# Shaping a Minibinder Against a Pseudomonas PAAR Protein

The target was a PAAR domain-containing protein from Pseudomonas, and the sequence used may represent only one domain of it.

Target sequence: MAYAVREGDPTSTGGFVISASGTQLIEERRLARMGDPVWCPACEKVGYIAQGNPTFIDEYVAVATHGHEVQCDCDRGTHTLIASQQSHAADMDAAIEIPPDMATEAKLRAEKMTQARKAG

The binding site consisted of a short β-strand and the loops around it. The starting design, a 66-residue minibinder, met this surface with its first helix, a loop and a strand of its own.

Starting sequence: QSDKEKMAKAILAILKQYPSSPWKMRFKSGGINIPLEMSPEEAKEYVKEYLPEYADEFEEELAELQ

The predicted pose of the binder on its target:
Amino acid sequence: MAYAVREGDPTSTGGFVISASGTQLIEERRLARMGDPVWCPACEKVGYIAQGNPTFIDEYVAVATHGHEVQCDCDRGTHTLIASQQSHAADMDAAIEIPPDMATEAKLRAEKMTQARKAG
Amino acid sequence: QSDKEKMAKAILAILKQYPSSPWKMRFKSGGINIPLEMSPEEAKEYVKEYLPEYADEFEEELAELQ
Repeated sequence: MAYAVREGDPTSTGGFVISASGTQLIEERRLARMGDPVWCPACEKVGYIAQGNPTFIDEYVAVATHGHEVQCDCDRGTHTLIASQQSHAADMDAAIEIPPDMATEAKLRAEKMTQARKAG
Repeated sequence: QSDKEKMAKAILAILKQYPSSPWKMRFKSGGINIPLEMSPEEAKEYVKEYLPEYADEFEEELAELQ
């Protein structure tokens, strides 16, 4: 099931969604969207949500759903999101990927969001 | 809304974020991943064909990225 991921949700490497950019709250936590920053304890770095669900768009950005990949320094496919709620899901299990040639920009944006979170 | 309209809205959103990059989608149906790849040009044609009423918004959003 393609359950929506939220700020603070855990990941398969023991990390969590650092800050979420969604415009909606589900059970008091903000929806996470493609590009949002994730802490990876295995890499000891901030990664970013590399996928989003094209069947669940929040103000022109795809919402991240259960099982979507995080781009960090871990092996491809080993860092995935774990949704902590089962009341809201996308229509389909689907993914769109941040293009590889935009990876540097995505990482920089995720780092900026992390710094803004610390300031607030 | 039809499945085509929902897809076109997703494509419009991605064009706003990545207007010059080709990108990939997948859909999982019956346990099988169905891949879809698009260039920016193919994506623009899809939006024009299936969401003609969004044409002005589409042009506006692309201009904001320039």

All structures and outcomes described here were predicted by computation, and none was measured in the laboratory. Each mutant was made from, and compared with, the best design so far, called the template.

## The paired strands

The binder's strand ran alongside target residues Asp93 to Glu97. Changing binder arginine 26 to lysine was predicted to destabilize the complex. Arginine had formed a salt bridge with target Asp93 and lain against Ala95, to which its backbone was hydrogen-bonded. Lysine kept the charge, but the mutant could not be placed reliably on the target, leaving the cause unclear.

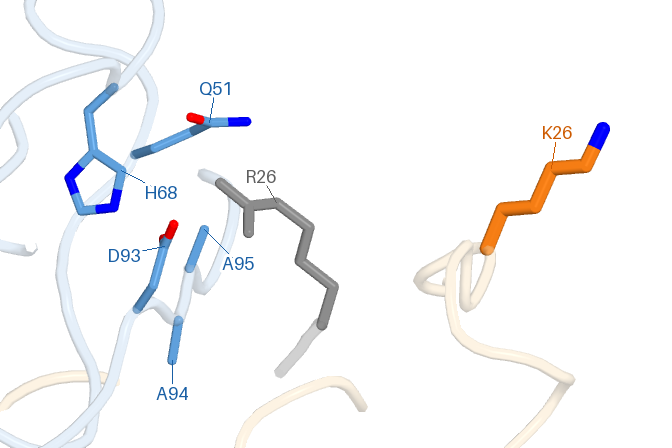
Arginine 26 (gray) to lysine (orange), overlaid on the template's pose, with target residues including His68, Asp93 and Ala95 in blue. Dashes in these pictures mark polar contacts in a single prediction; the text follows the consensus of the predictions, so the two can differ.

The mutant changing binder lysine 24 to arginine was predicted to bind more weakly. Lysine had shared a backbone hydrogen bond with target Glu97, which arginine could in principle also make. No dependable binding mode emerged to explain the loss.

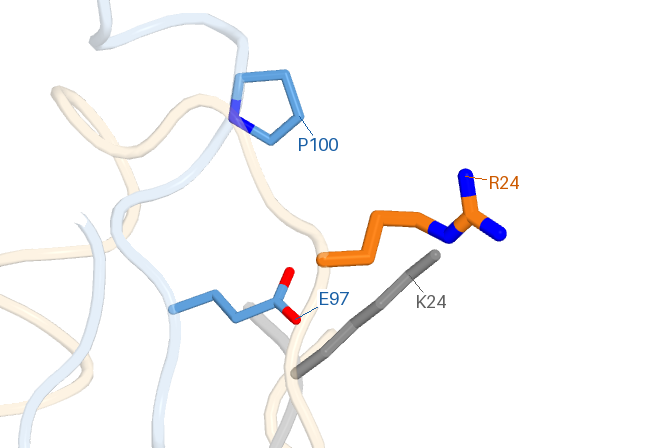
Lysine 24 to arginine, overlaid on the template's pose near target Glu97 and Pro100.

Substituting binder lysine 28 to glutamate was predicted to destabilize the complex. Lysine had rested against target Asp93, and their backbones had shared a hydrogen bond. The mutant's placement was uncertain, but repulsion between neighboring carboxylates was a plausible cause.

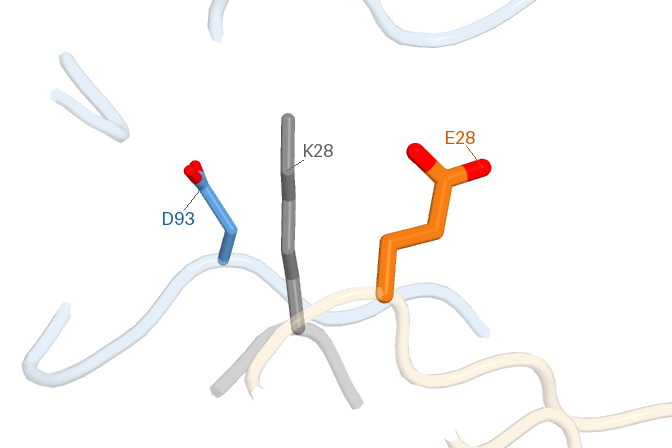
Lysine 28 to glutamate beside target Asp93.

## The binder's helices

In the first helix, changing isoleucine 14 to lysine weakened predicted binding. Isoleucine had touched target Ile96, and the mutant had no well-defined position on the target. A charged group was probably costly to accommodate against this nonpolar surface.

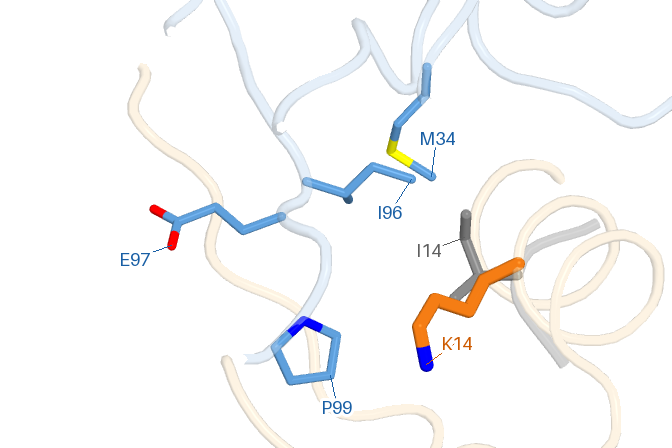
Isoleucine 14 to lysine near target Met34, Ile96 and Pro99.

In the third helix, glutamate 57 to aspartate was predicted to destabilize the complex. Glutamate had made no consistent contact with the target, and the mutant could not be placed reliably, so the contacts offered no explanation.

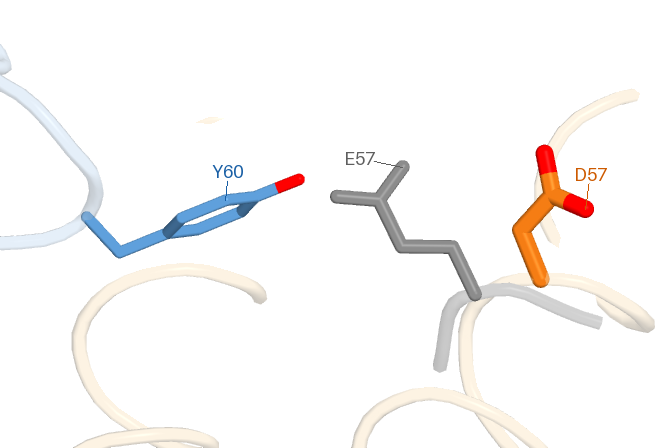
Glutamate 57 to aspartate, shown with target Tyr60.

## The aromatic residues of the loop and strand

Changing binder tryptophan 23 to phenylalanine was predicted to stabilize the complex. Both rings lay against target Ile96, so the smaller one may simply have fitted that surface more comfortably. This mutant became the template.

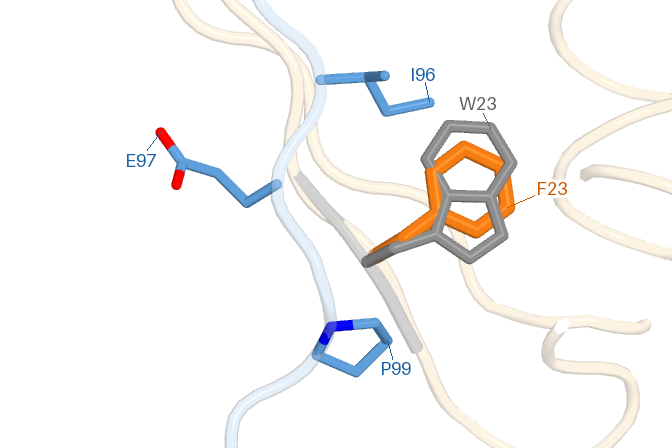
Tryptophan 23 to phenylalanine near target Ile96, Glu97 and Pro99.

With binder tyrosine 18 changed to phenylalanine, the design was predicted to bind much more tightly. Tyrosine had contacted target Ile98, Pro99 and Met102, whereas phenylalanine settled against Ile96. Binder Asp3 and Lys6 gained packing against target Met92, and Lys6 against Asp91, while contacts with target Ile57 and Tyr60 lapsed. Removing the hydroxyl may have let the ring sit more easily among nonpolar groups. The substitution was carried forward alongside Phe23.

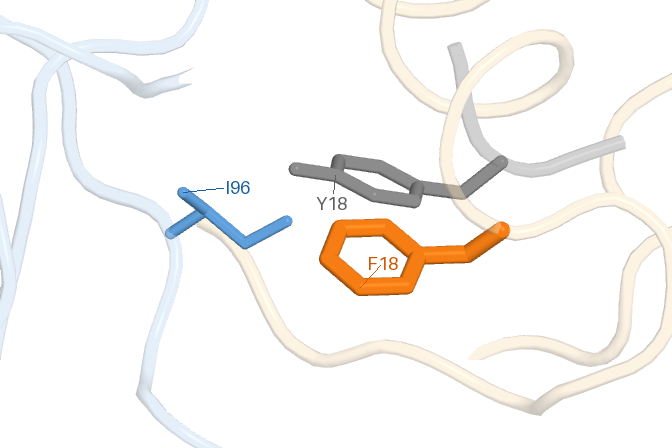
Tyrosine 18 to phenylalanine beside target Ile96, with the earlier binder overlaid on the new pose.

## The surface around target Asp91, Met92 and Pro54

On this template, binder lysine 28 to glutamate was predicted to destabilize the complex severely. Lysine had still been making its packing contact and backbone bond with target Asp93, and again the mutant lacked a reliable placement. Charge repulsion fitted the result in both backgrounds.

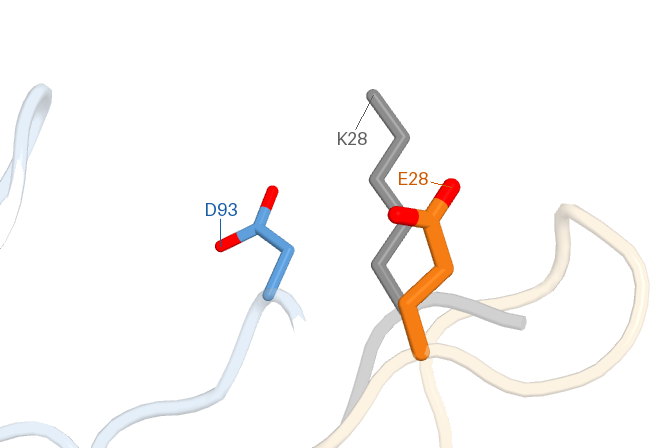
Lysine 28 to glutamate next to target Asp93.

The mutant changing binder lysine 6 to tyrosine was predicted to bind far more weakly. Lysine had touched target Asp91 and Met92, whereas tyrosine engaged only Asp91, adding a hydrogen bond to it. Binder Asp3 and Met7 also lost Met92, and new helix contacts with target Ile57 and Tyr60 apparently did not compensate.

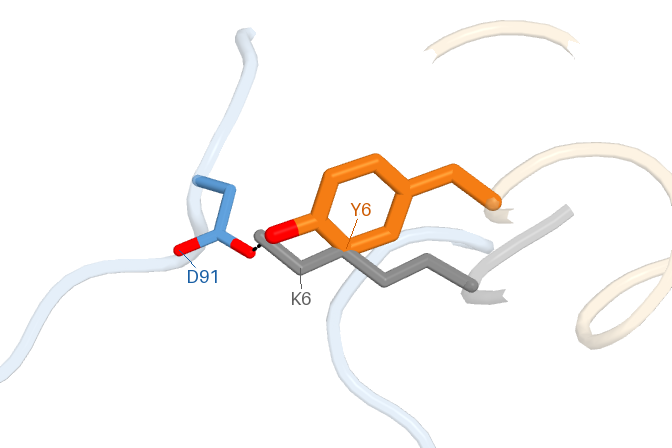
Lysine 6 to tyrosine beside target Asp91, with the template overlaid on the new pose.

Changing binder alanine 10 to histidine greatly weakened predicted binding. Alanine had sat against target Pro54 and Thr55. Histidine kept both, reached Ile57 and hydrogen-bonded to the Pro54 backbone, but binder Asp3 and Lys6 lost their packing against target Met92. The larger side chain may have gained its local contacts by levering the start of the helix away.

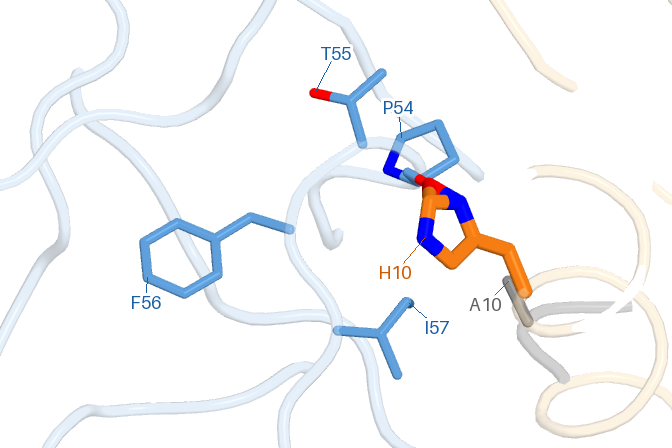
Alanine 10 to histidine near target Pro54, Thr55 and Ile57, with the template overlaid on the new pose.

Binder lysine 6 to glycine was predicted to destabilize the complex strongly. Glycine kept neither of lysine's contacts with target Asp91 and Met92. The binder shifted, and its Asp3 and Met7 also left Met92. Taken with the tyrosine result, this suggested that a long, flexible side chain suited the position, although glycine may also have loosened the helix.

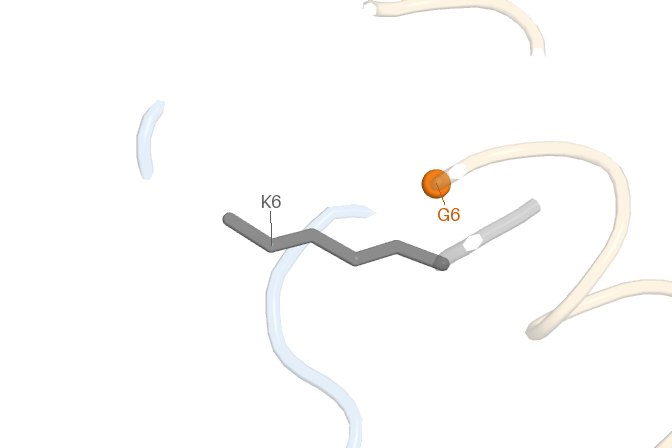
Lysine 6 to glycine, with the template overlaid on the new pose.

For binder aspartate 3 to glutamine, much weaker binding was predicted. Aspartate had touched target Met92, but glutamine found no lasting partner. Binder Lys6 gained a salt bridge with target Asp91, yet it and Met7 both lost Met92, suggesting that packing around this methionine was worth more than the ion pair.

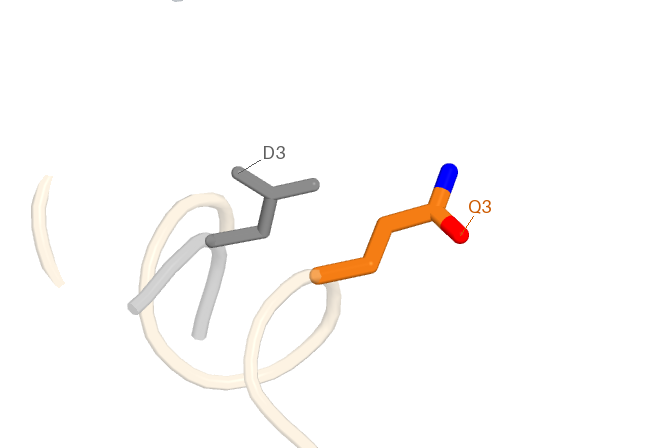
Aspartate 3 to glutamine, with the template overlaid on the new pose.

## The target strand and its flanking loops

Changing binder isoleucine 14 to asparagine was predicted to destabilize the complex greatly. Isoleucine had contacted target Pro54 and Ile96 in this template, whereas asparagine only grazed Ile96. The binder moved, and its Asp3 and Lys6 lost contact with target Met92. Like lysine earlier, the polar amide was probably a poor match for these nonpolar neighbors.

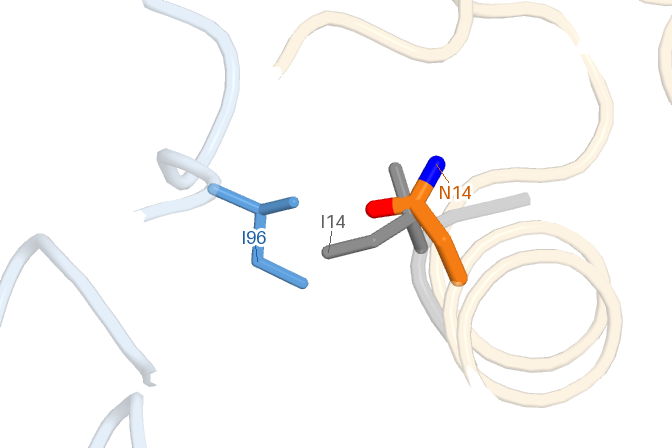
Isoleucine 14 to asparagine beside target Ile96, with the template overlaid on the new pose.

Binder arginine 26 to methionine left predicted binding about the same. Methionine kept the backbone bond to target Ala95 but gave up the packing there and the salt bridge with Asp93, while binder Lys6 gained a hydrogen bond to the backbone of target Asp91. The salt bridge thus seemed dispensable here, and its loss could not readily explain the earlier lysine result. The template retained arginine.

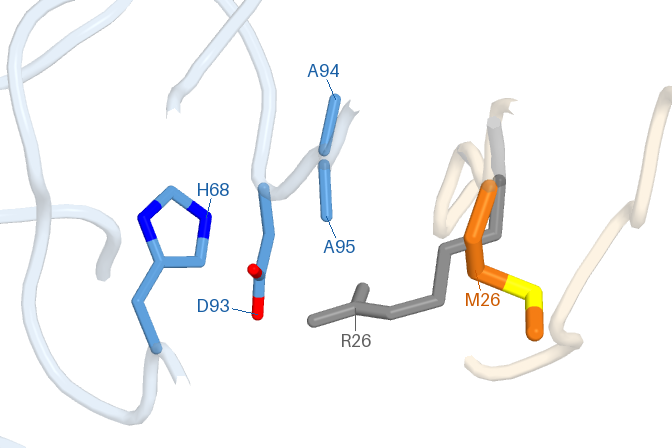
Arginine 26 to methionine near target His68, Asp93 and Ala95.

The mutant changing binder isoleucine 14 to alanine was predicted to bind more tightly. Alanine lost target Pro54 and only brushed Ile96. However, binder Ala13 now reached target Ile57, and binder Gln17 touched Val61 and hydrogen-bonded to the Ala62 backbone. A small nonpolar residue may have let the helix settle against this target loop without the cost of burying lysine or asparagine. Ala14 joined Phe18 and Phe23 in the template.

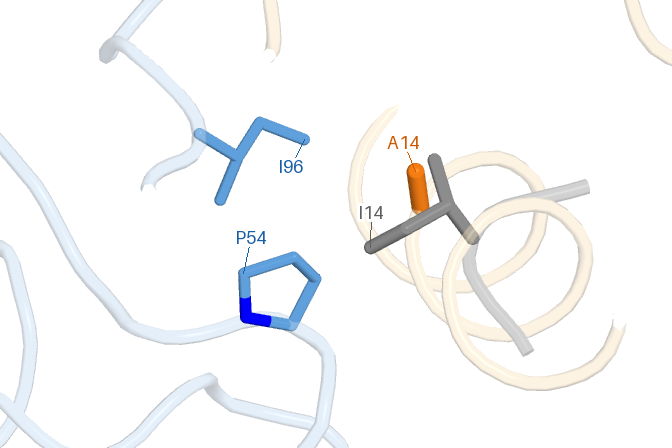
Isoleucine 14 to alanine near target Pro54 and Ile96.

Changing binder phenylalanine 18 to isoleucine was predicted to weaken binding sharply. In the current template, the ring spanned target Met34, Ile96, Pro99 and Met102, of which isoleucine reached only Pro99. The patch appeared to favor a side chain that was both broad and wholly nonpolar, which would account for phenylalanine outperforming tyrosine as well.

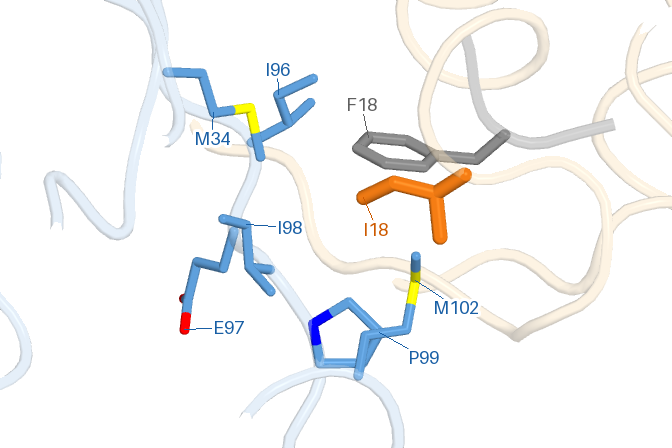
Phenylalanine 18 to isoleucine among target Met34, Ile96, Pro99 and Met102.

Binder lysine 24 to arginine made essentially no difference to predicted stability on this template. Both residues lay against target Glu97 and kept the backbone bond to it. The earlier penalty therefore seemed to depend on the surrounding design. Lysine was kept.

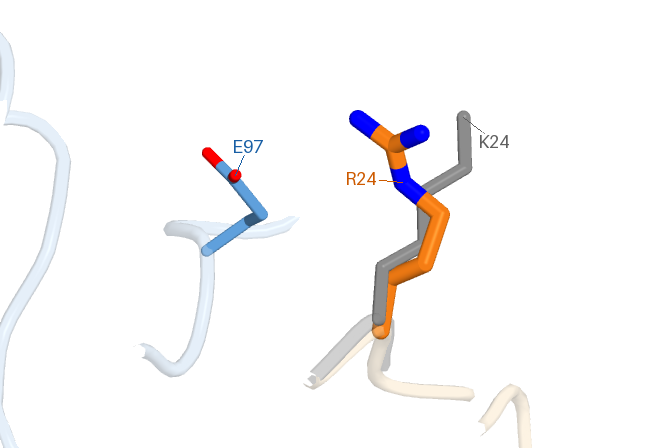
Lysine 24 to arginine beside target Glu97.

With binder phenylalanine 27 changed to isoleucine, the design was predicted to bind far more weakly. The ring had bridged target Pro54, Met92 and Ala94, but isoleucine held only Met92. Binder Asp3 and Met7 also lost that methionine, although the helix gained contacts farther along. The shorter, branched side chain probably could not fill the space between the target's strand and loops.

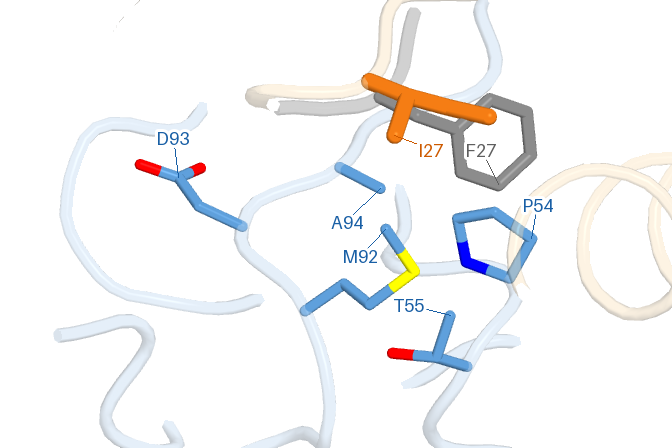
Phenylalanine 27 to isoleucine near target Pro54, Met92 and Ala94.

Binder methionine 25 to lysine was predicted to destabilize the complex severely. Methionine had rested on target Ile96, and no trustworthy arrangement was found for the mutant. Because the two side chains are similar in length, the likely cause was the charge introduced into a hydrophobic contact.

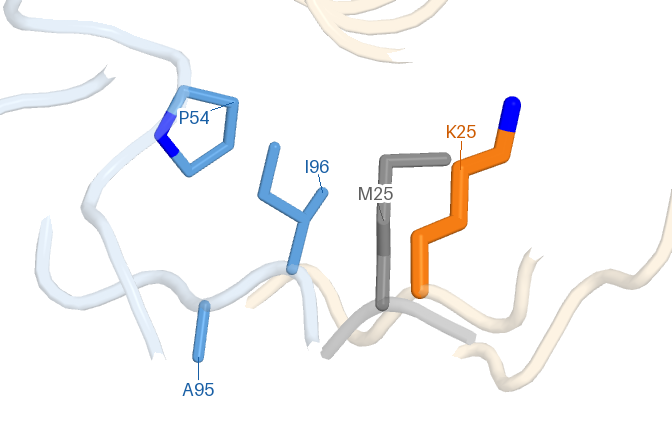
Methionine 25 to lysine near target Pro54, Ala95 and Ile96.

## The whole interface

The best design combined tryptophan 23 to phenylalanine, tyrosine 18 to phenylalanine and isoleucine 14 to alanine. It was predicted to bind much more tightly than the starting design, and its interface was modelled with confidence.

Final sequence: QSDKEKMAKAILAALKQFPSSPFKMRFKSGGINIPLEMSPEEAKEYVKEYLPEYADEFEEELAELQ

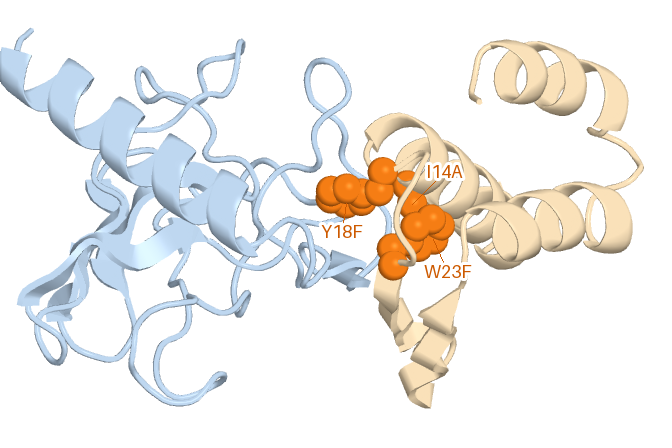
The final complex, with the target in pale blue, the binder in pale orange and the side chains that differ from the start as orange spheres.

The predictions favored a binder that paired its backbone at positions 24, 26 and 28 with target Glu97, Ala95 and Asp93, and covered the adjoining surface with nonpolar side chains. Phenylalanine was the best residue tried at binder positions 18, 23 and 27, and methionine suited position 25. Lysine was preferred to glutamate at 28, whereas the improved templates tolerated arginine at 24 or methionine at 26.

Along the binder's first helix, the predictions favored alanine at positions 10 and 14, with Gln17 reaching target Val61 and Ala62, and with binder Asp3, Lys6 and Met7 gathered around target Met92. They argued against polar or charged residues at 14, lysine at 25, an acid facing target Asp93, and isoleucine in place of the rings at 18 and 27. They also disfavored substitutions that drew the helix away from target Met92, even when a new hydrogen bond or salt bridge formed in exchange.